Antibody Fv design against a Kineosporia SRPBCC family protein

The target was an SRPBCC family protein from Kineosporia, possibly a single domain of it.

Target sequence: MAQFRVEVPVAAPVAQVWARLTDWPAHAELAPLTTIRVIGPGNAPGSSFVARTGFGPLAFDDPMEIEEYRPPAATGLADPEGREEGTSAAARFRVRKTGWAVRGWIVAELFSGTGSSGRPTTRLVWTEEIRVPPEPLTRWAAPVIAAVAKAGYGAALRKMARQIEKGSDG

Starting Fv, numbered sequentially along each chain: VH: EVQLQQSGPELVKPGASVKISCKASGYKKSDERLNWVKQSHGKNLEWIGLIRPRKGKKRYNQKFKGKATLTVDKSSRTAYMELLSLTSEDSAVYYCARFSLTTPYFDVWGAGTTVTVSS VL: DIQMTQTTSSLSASLGDRVTISCRASQDVDMILHWYQQKPDGTVNLLIFYVSGLQSGVPSRFSGSGSGTDYSLTISNLEQEDIATYFCQQLKGKNATFGGGTKLEIK

Co-folded model of the target and the binder:
Amino acid sequence: MAQFRVEVPVAAPVAQVWARLTDWPAHAELAPLTTIRVIGPGNAPGSSFVARTGFGPLAFDDPMEIEEYRPPAATGLADPEGREEGTSAAARFRVRKTGWAVRGWIVAELFSGTGSSGRPTTRLVWTEEIRVPPEPLTRWAAPVIAAVAKAGYGAALRKMARQIEKGSDG
Amino acid sequence: EVQLQQSGPELVKPGASVKISCKASGYKKSDERLNWVKQSHGKNLEWIGLIRPRKGKKRYNQKFKGKATLTVDKSSRTAYMELLSLTSEDSAVYYCARFSLTTPYFDVWGAGTTVTVSS
Amino acid sequence: DIQMTQTTSSLSASLGDRVTISCRASQDVDMILHWYQQKPDGTVNLLIFYVSGLQSGVPSRFSGSGSGTDYSLTISNLEQEDIATYFCQQLKGKNATFGGGTKLEIK
Repeated sequence: MAQFRVEVPVAAPVAQVWARLTDWPAHAELAPLTTIRVIGPGNAPGSSFVARTGFGPLAFDDPMEIEEYRPPAATGLADPEGREEGTSAAARFRVRKTGWAVRGWIVAELFSGTGSSGRPTTRLVWTEEIRVPPEPLTRWAAPVIAAVAKAGYGAALRKMARQIEKGSDG
Repeated sequence: EVQLQQSGPELVKPGASVKISCKASGYKKSDERLNWVKQSHGKNLEWIGLIRPRKGKKRYNQKFKGKATLTVDKSSRTAYMELLSLTSEDSAVYYCARFSLTTPYFDVWGAGTTVTVSS
Repeated sequence: DIQMTQTTSSLSASLGDRVTISCRASQDVDMILHWYQQKPDGTVNLLIFYVSGLQSGVPSRFSGSGSGTDYSLTISNLEQEDIATYFCQQLKGKNATFGGGTKLEIK
């Protein structure tokens, strides 16, 4: 079980970051030799997508199921009793990896903020667990797997942040 | 496919009260909130408040506290709004609209209920 | 409460025109802003969510833009069925609030 956390600042409002982050097909632009197929109606709990990575007979599938999907929402309308102080995340999703080759989960959380210029910003927090069967053999490599995955996902998420920031200044 | 069915037009006298209803048909979400919106003279939209049909929890725009009372029949999940001590200023079209945590905007609206207060 | 202002209450345009409707918020709404269409018969439909997201079934000639306090709705090729009143709405604040509406008419 390899687990890691990446935090990426994005100079854009939460709603804009959420739109890009949950555009699953567009994630293929962040990794080489990767395609993404959405299964079902899209962005709701119980919906699925499959990332396929590789070339020819060496390709593998990473199927995922959305378990939580919470876009940015008005706190008073979301919680009529005014309990918004219980969570600091403005938006969140959770995905479970259900494949044969790769299992685990992803949690992405977006936190609103204000940059030094007074413009809205977002802090993206990506937390992921990766388990590679057979786990008794691979668990000894977990620290290395986590470090490599953190570096790779960090690079991809920072690339996405740059794309969002480029589009928002447009 | 979700539709919000609202009760029919009401003609009432000043000082009376009226109770109007909103019921979802089709797919219902467990996290939905039904919102009430007043439209005066076909122009201004004002948010009155919301109720969770499943739980009965509610919140009011302070402007409408004492004027509007939101309730729900949990078995049918029908929402009701009662307007008290009616005046001509309460003559309006009243809409219900759905909000949910996965679609946090008013994605489905009822057809509206016209309330006319005349002396 | 966050006040929403649509300074143009009524707008006349010809079929095929490009029309832009403006909406201004009294404070930053962080792009938590939505657009609704009210047909002459009173029917209200969501058009656009989060500034620029198109609701299912809405024609691509509708688009939205803006950030901070200033937002707009654009219809790129006006059709007869677009005769309606258009409302912006913010859901950032404690209470939902709407703009005063912009009624669109065909010349």

All structures, and every gain, loss or tie in binding, were computed rather than measured.

The first candidate combined heavy L101->F and heavy F106->D, both in CDR-H3. Heavy L101 had packed on target A78, and heavy F106 on target L77. Predicted binding strength was far lower than for the parent, here the starting design, which was retained. The model could not place the variant reliably. A charged aspartate is probably a poor partner for a leucine, although the two mutations were not separated.

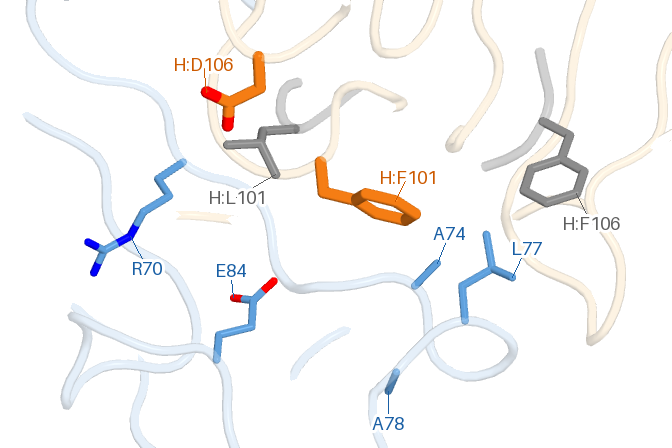
Heavy L101->F and F106->D near target A74, L77 and A78, with old side chains gray, new ones orange and target residues blue. Throughout, dashed lines are the polar contacts of just the one model drawn; only those that persist from model to model count as bonds in the text.

The next candidate paired heavy L101->Y with light M31->G. Heavy L101 lay against target A78, while light M31, in CDR-L1, rested on target P13 and Q16. With both in place, binding was predicted to be far stronger, and this became the parent. Heavy Y101 packed on target A78 and D79 and hydrogen-bonded to the D79 backbone, whereas light G31 only grazed target P13, A15 and Q16.

The pose also shifted. Light Y50 reached target W18, light V51 packed on target Q16, and the light G66 backbone hydrogen-bonded to Q16, while heavy L50 and R59 lost their packing on target P80 and G76, respectively. Removing the methionine may have let the light chain settle against the target helix, but the tyrosine could also account for the gain.

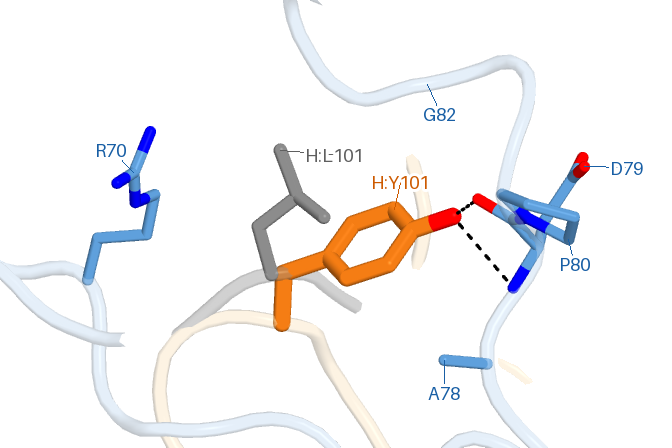
Heavy L101->Y beside target R70, A78, D79 and P80.

Heavy P53->L changed a CDR-H2 residue that had no steady contact with the target. Modelled binding was impaired, so the proline stayed. The leucine made no steady contact either, and the contacts did not explain the loss.

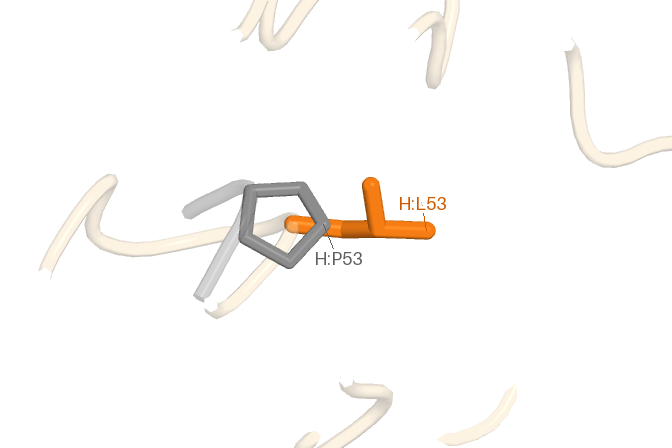
Heavy P53->L, with no target residue close enough to be drawn.

Light Y50->V replaced a CDR-L2 tyrosine that packed on target A15, W18 and P72 and hydrogen-bonded to the P72 backbone. Predicted affinity fell far below the parent's, and the mutation was dropped. No dependable pose emerged. Valine was probably too short to span the helix and the proline loop, and it has no hydroxyl to offer.

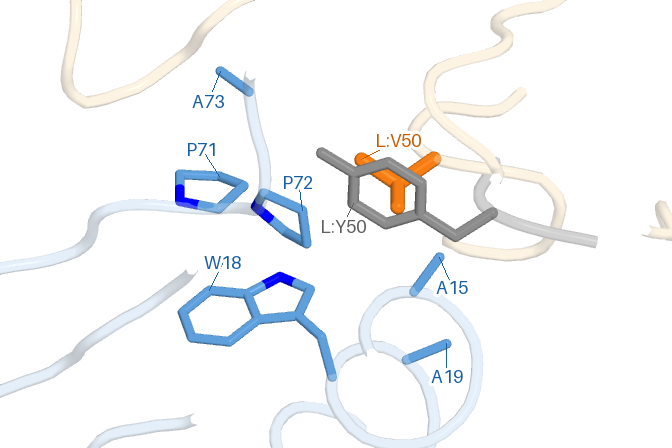
Light Y50->V among target A15, W18, P71 and P72.

Heavy Y101->F and heavy T103->S were tried together in CDR-H3. Heavy Y101 packed on target A78 and D79 and bonded to the D79 backbone, while heavy T103 brushed target N43. Computed binding strength was far lower than for the parent, which was kept. Heavy F101 still touched A78 but lost D79, including the hydrogen bond, and heavy S103 had no lasting contact. This suggested a role for the tyrosine hydroxyl, though the serine may have shared the cost.

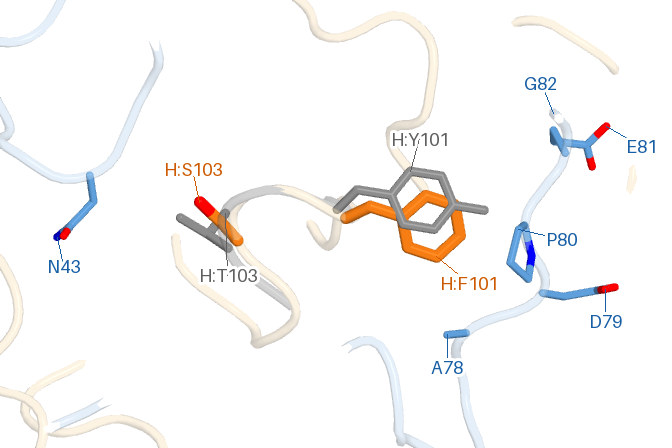
Heavy Y101->F and T103->S with target N43, A78 and D79.

Another candidate joined light I32->A in CDR-L1 to light L91->T in CDR-L3. These residues had packed on target A74 and L77, respectively. With the pair in place, binding was expected to be far weaker, and neither was carried forward. The variant's placement was uncertain. Both mutations trimmed nonpolar bulk facing the same stretch of target, so lost packing at either site was a plausible cause.

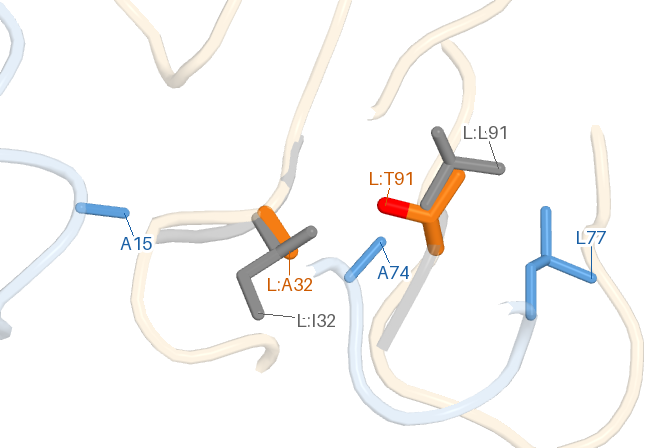
Light I32->A and L91->T near target A74 and L77.

Heavy P104->M altered a CDR-H3 proline that sat against target P71. Predicted binding was severely impaired, and the parent was unchanged. The complex could not be modelled with confidence. The proline may have both shaped the loop and supplied a compact surface, which a long, flexible methionine would not reproduce.

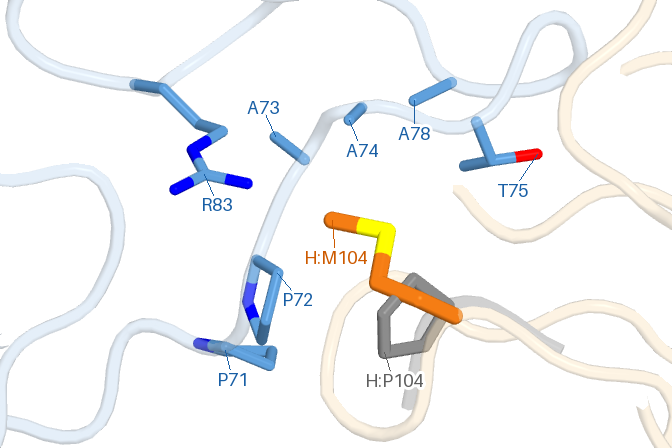
Heavy P104->M alongside target P71, P72, A73 and A74.

Heavy F106->R acted alone on the ring that packed against target L77. Modelled affinity fell sharply relative to the parent, so the phenylalanine remained. There was no trustworthy pose to inspect. Together with the earlier aspartate, this suggested that charge of either sign was a poor substitute for nonpolar packing here.

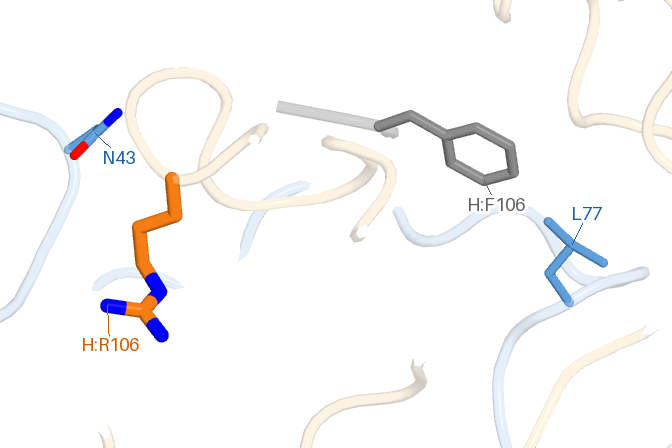
Heavy F106->R overlaid on the parent's pose, with target N43 and L77.

Heavy R33->Y exchanged a CDR-H1 arginine that packed on target A78 and formed a salt bridge with target D79. Predicted binding strength was higher than for the parent, and this candidate took its place. The tyrosine kept the A78 contact without the salt bridge. Heavy F99 gained target A74, and light Y50 gained target P71. Meanwhile heavy K57 lost its salt bridge to target E81, heavy Y101 left A78, and light L91 left target L77. A ring may have covered the small alanine well enough to outweigh the ion pairs, which often contribute little when exposed to water.

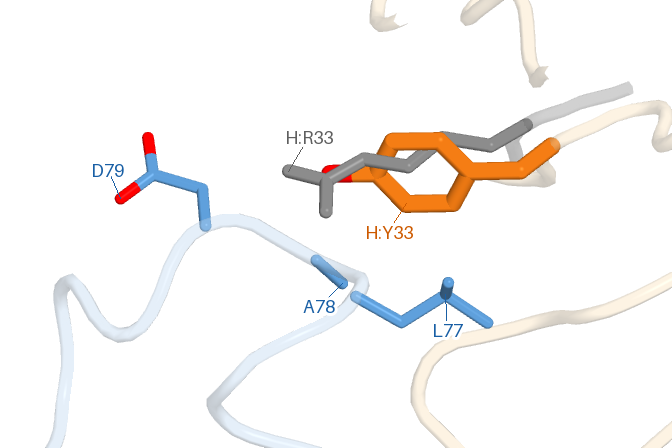
Heavy R33->Y facing target L77, A78 and D79.

Heavy T102->I was then combined with light Y50->I. Heavy T102, in CDR-H3, packed on target Y69. Light Y50 covered target A15, W18, A19, P71 and P72 and bonded to the P72 backbone. With these mutations, computed binding was far weaker, and the parent stood.

Heavy I102 still met Y69, but light I50 reached only target A15, Q16 and A19, losing W18, the prolines and the hydrogen bond. Heavy F99 left target A74, heavy P104 moved from target P71 to T75, and light G66 lost its bond to Q16. New hydrogen bonds from the light L91 backbone to target T75 and G76 evidently did not compensate. Given the valine result, losing the tyrosine was the likelier cause, though heavy T102->I was never tested alone.

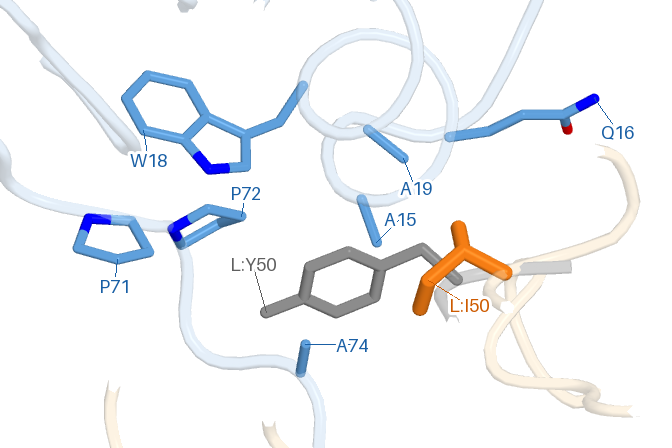
Light Y50->I with target A15, Q16, W18, A19, P71 and P72.

Light D30->E lengthened a CDR-L1 side chain that only skimmed target P13, A15 and P120. Predicted binding was essentially preserved, and the parent kept its aspartate. The glutamate made the same glancing contacts, although the bond from light G66 to target Q16 disappeared. This peripheral site seemed to accept either acid.

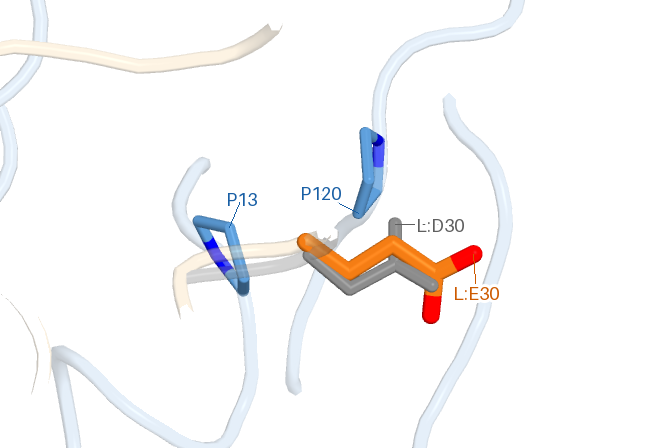
Light D30->E near target P13 and P120.

Light G31->N put a side chain on the glycine lying just within reach of target P13, A15 and Q16. Expected affinity fell steeply, and the glycine was retained. The model found no convincing pose. The asparagine may have crowded the helix or disturbed a backbone shape that glycine allowed. Either would fit the earlier gain when methionine was removed.

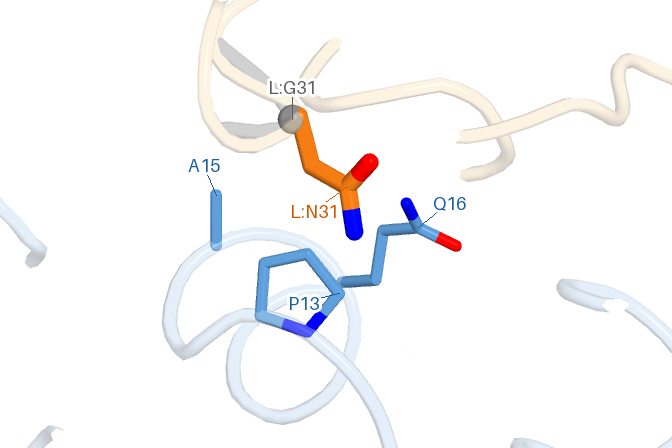
Light G31->N overlaid on the parent's pose, with target P13, A15 and Q16.

Heavy P53->L was tried again, now in the parent carrying heavy Y33, where the proline still had no steady target contact. Predicted binding strength was higher, and this candidate became the parent. The leucine stayed clear of the target, but heavy L50, R59 and Y101 gained packing on target A78, P80 and R70, respectively, while heavy F99 lost target A74. The effect was presumably indirect, perhaps through the shape of CDR-H2. Since the same mutation had lowered predicted binding alongside heavy R33, its value appeared to depend on position 33.

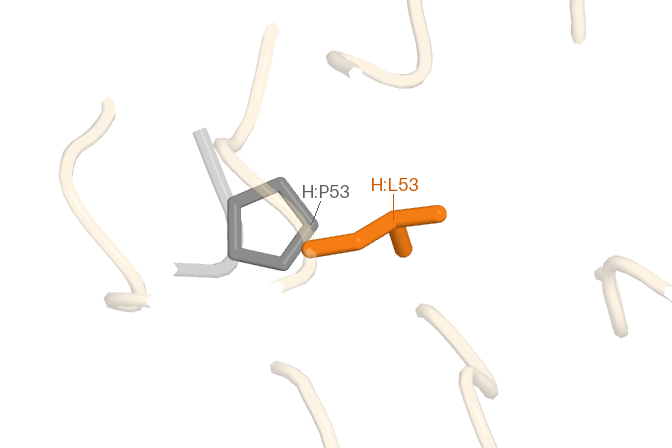
Heavy P53->L, with no target residue near enough to show.

Heavy F106->G removed the side chain that packed on target L77. With glycine there, modelled binding was far weaker, and the mutation was discarded. The position lost steady contact and the pose shifted, separating heavy L50, R59 and Y101 from target A78, P80 and A74, respectively. As no charge was introduced, the ring itself seemed necessary, consistent with the aspartate and arginine candidates.

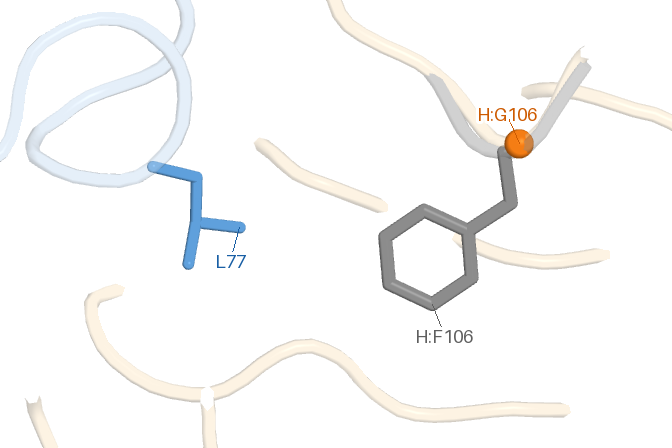
Heavy F106->G next to target L77.

The best design carried heavy R33->Y, P53->L and L101->Y, together with light M31->G. It was predicted to bind far better than the start, with a confidently modelled interface.

Final sequence: VH: EVQLQQSGPELVKPGASVKISCKASGYKKSDEYLNWVKQSHGKNLEWIGLIRLRKGKKRYNQKFKGKATLTVDKSSRTAYMELLSLTSEDSAVYYCARFSYTTPYFDVWGAGTTVTVSS VL: DIQMTQTTSSLSASLGDRVTISCRASQDVDGILHWYQQKPDGTVNLLIFYVSGLQSGVPSRFSGSGSGTDYSLTISNLEQEDIATYFCQQLKGKNATFGGGTKLEIK

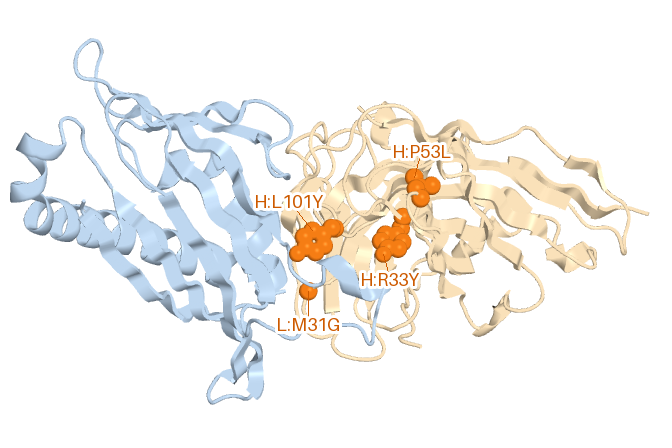
The final complex, with the target pale blue, the binder pale orange and side chains that differ from the start as orange spheres.

Overall, the predictions favored nonpolar cover for target L77 and A78. Heavy F106, W47, L50 and F99 and light A96 surrounded L77, while heavy Y33 and L50 covered A78. They also favored an aromatic with a hydroxyl at light 50, spanning target A15, W18, P71 and P72, a compact proline at heavy 104 against target P71, A73 and A74, and glycine at light 31. Tyrosine was the preferred residue at heavy 101, though it was never varied alone and ended up on target R70, A74 and T75 without its earlier hydrogen bond. Leucine at heavy 53 helped only with heavy Y33.

The predictions disfavored charge or an empty space at heavy 106, branched aliphatics at light 50, methionine at heavy 104, asparagine at light 31, and shrinking light I32 and L91 together. Individual salt bridges appeared more negotiable than this close packing.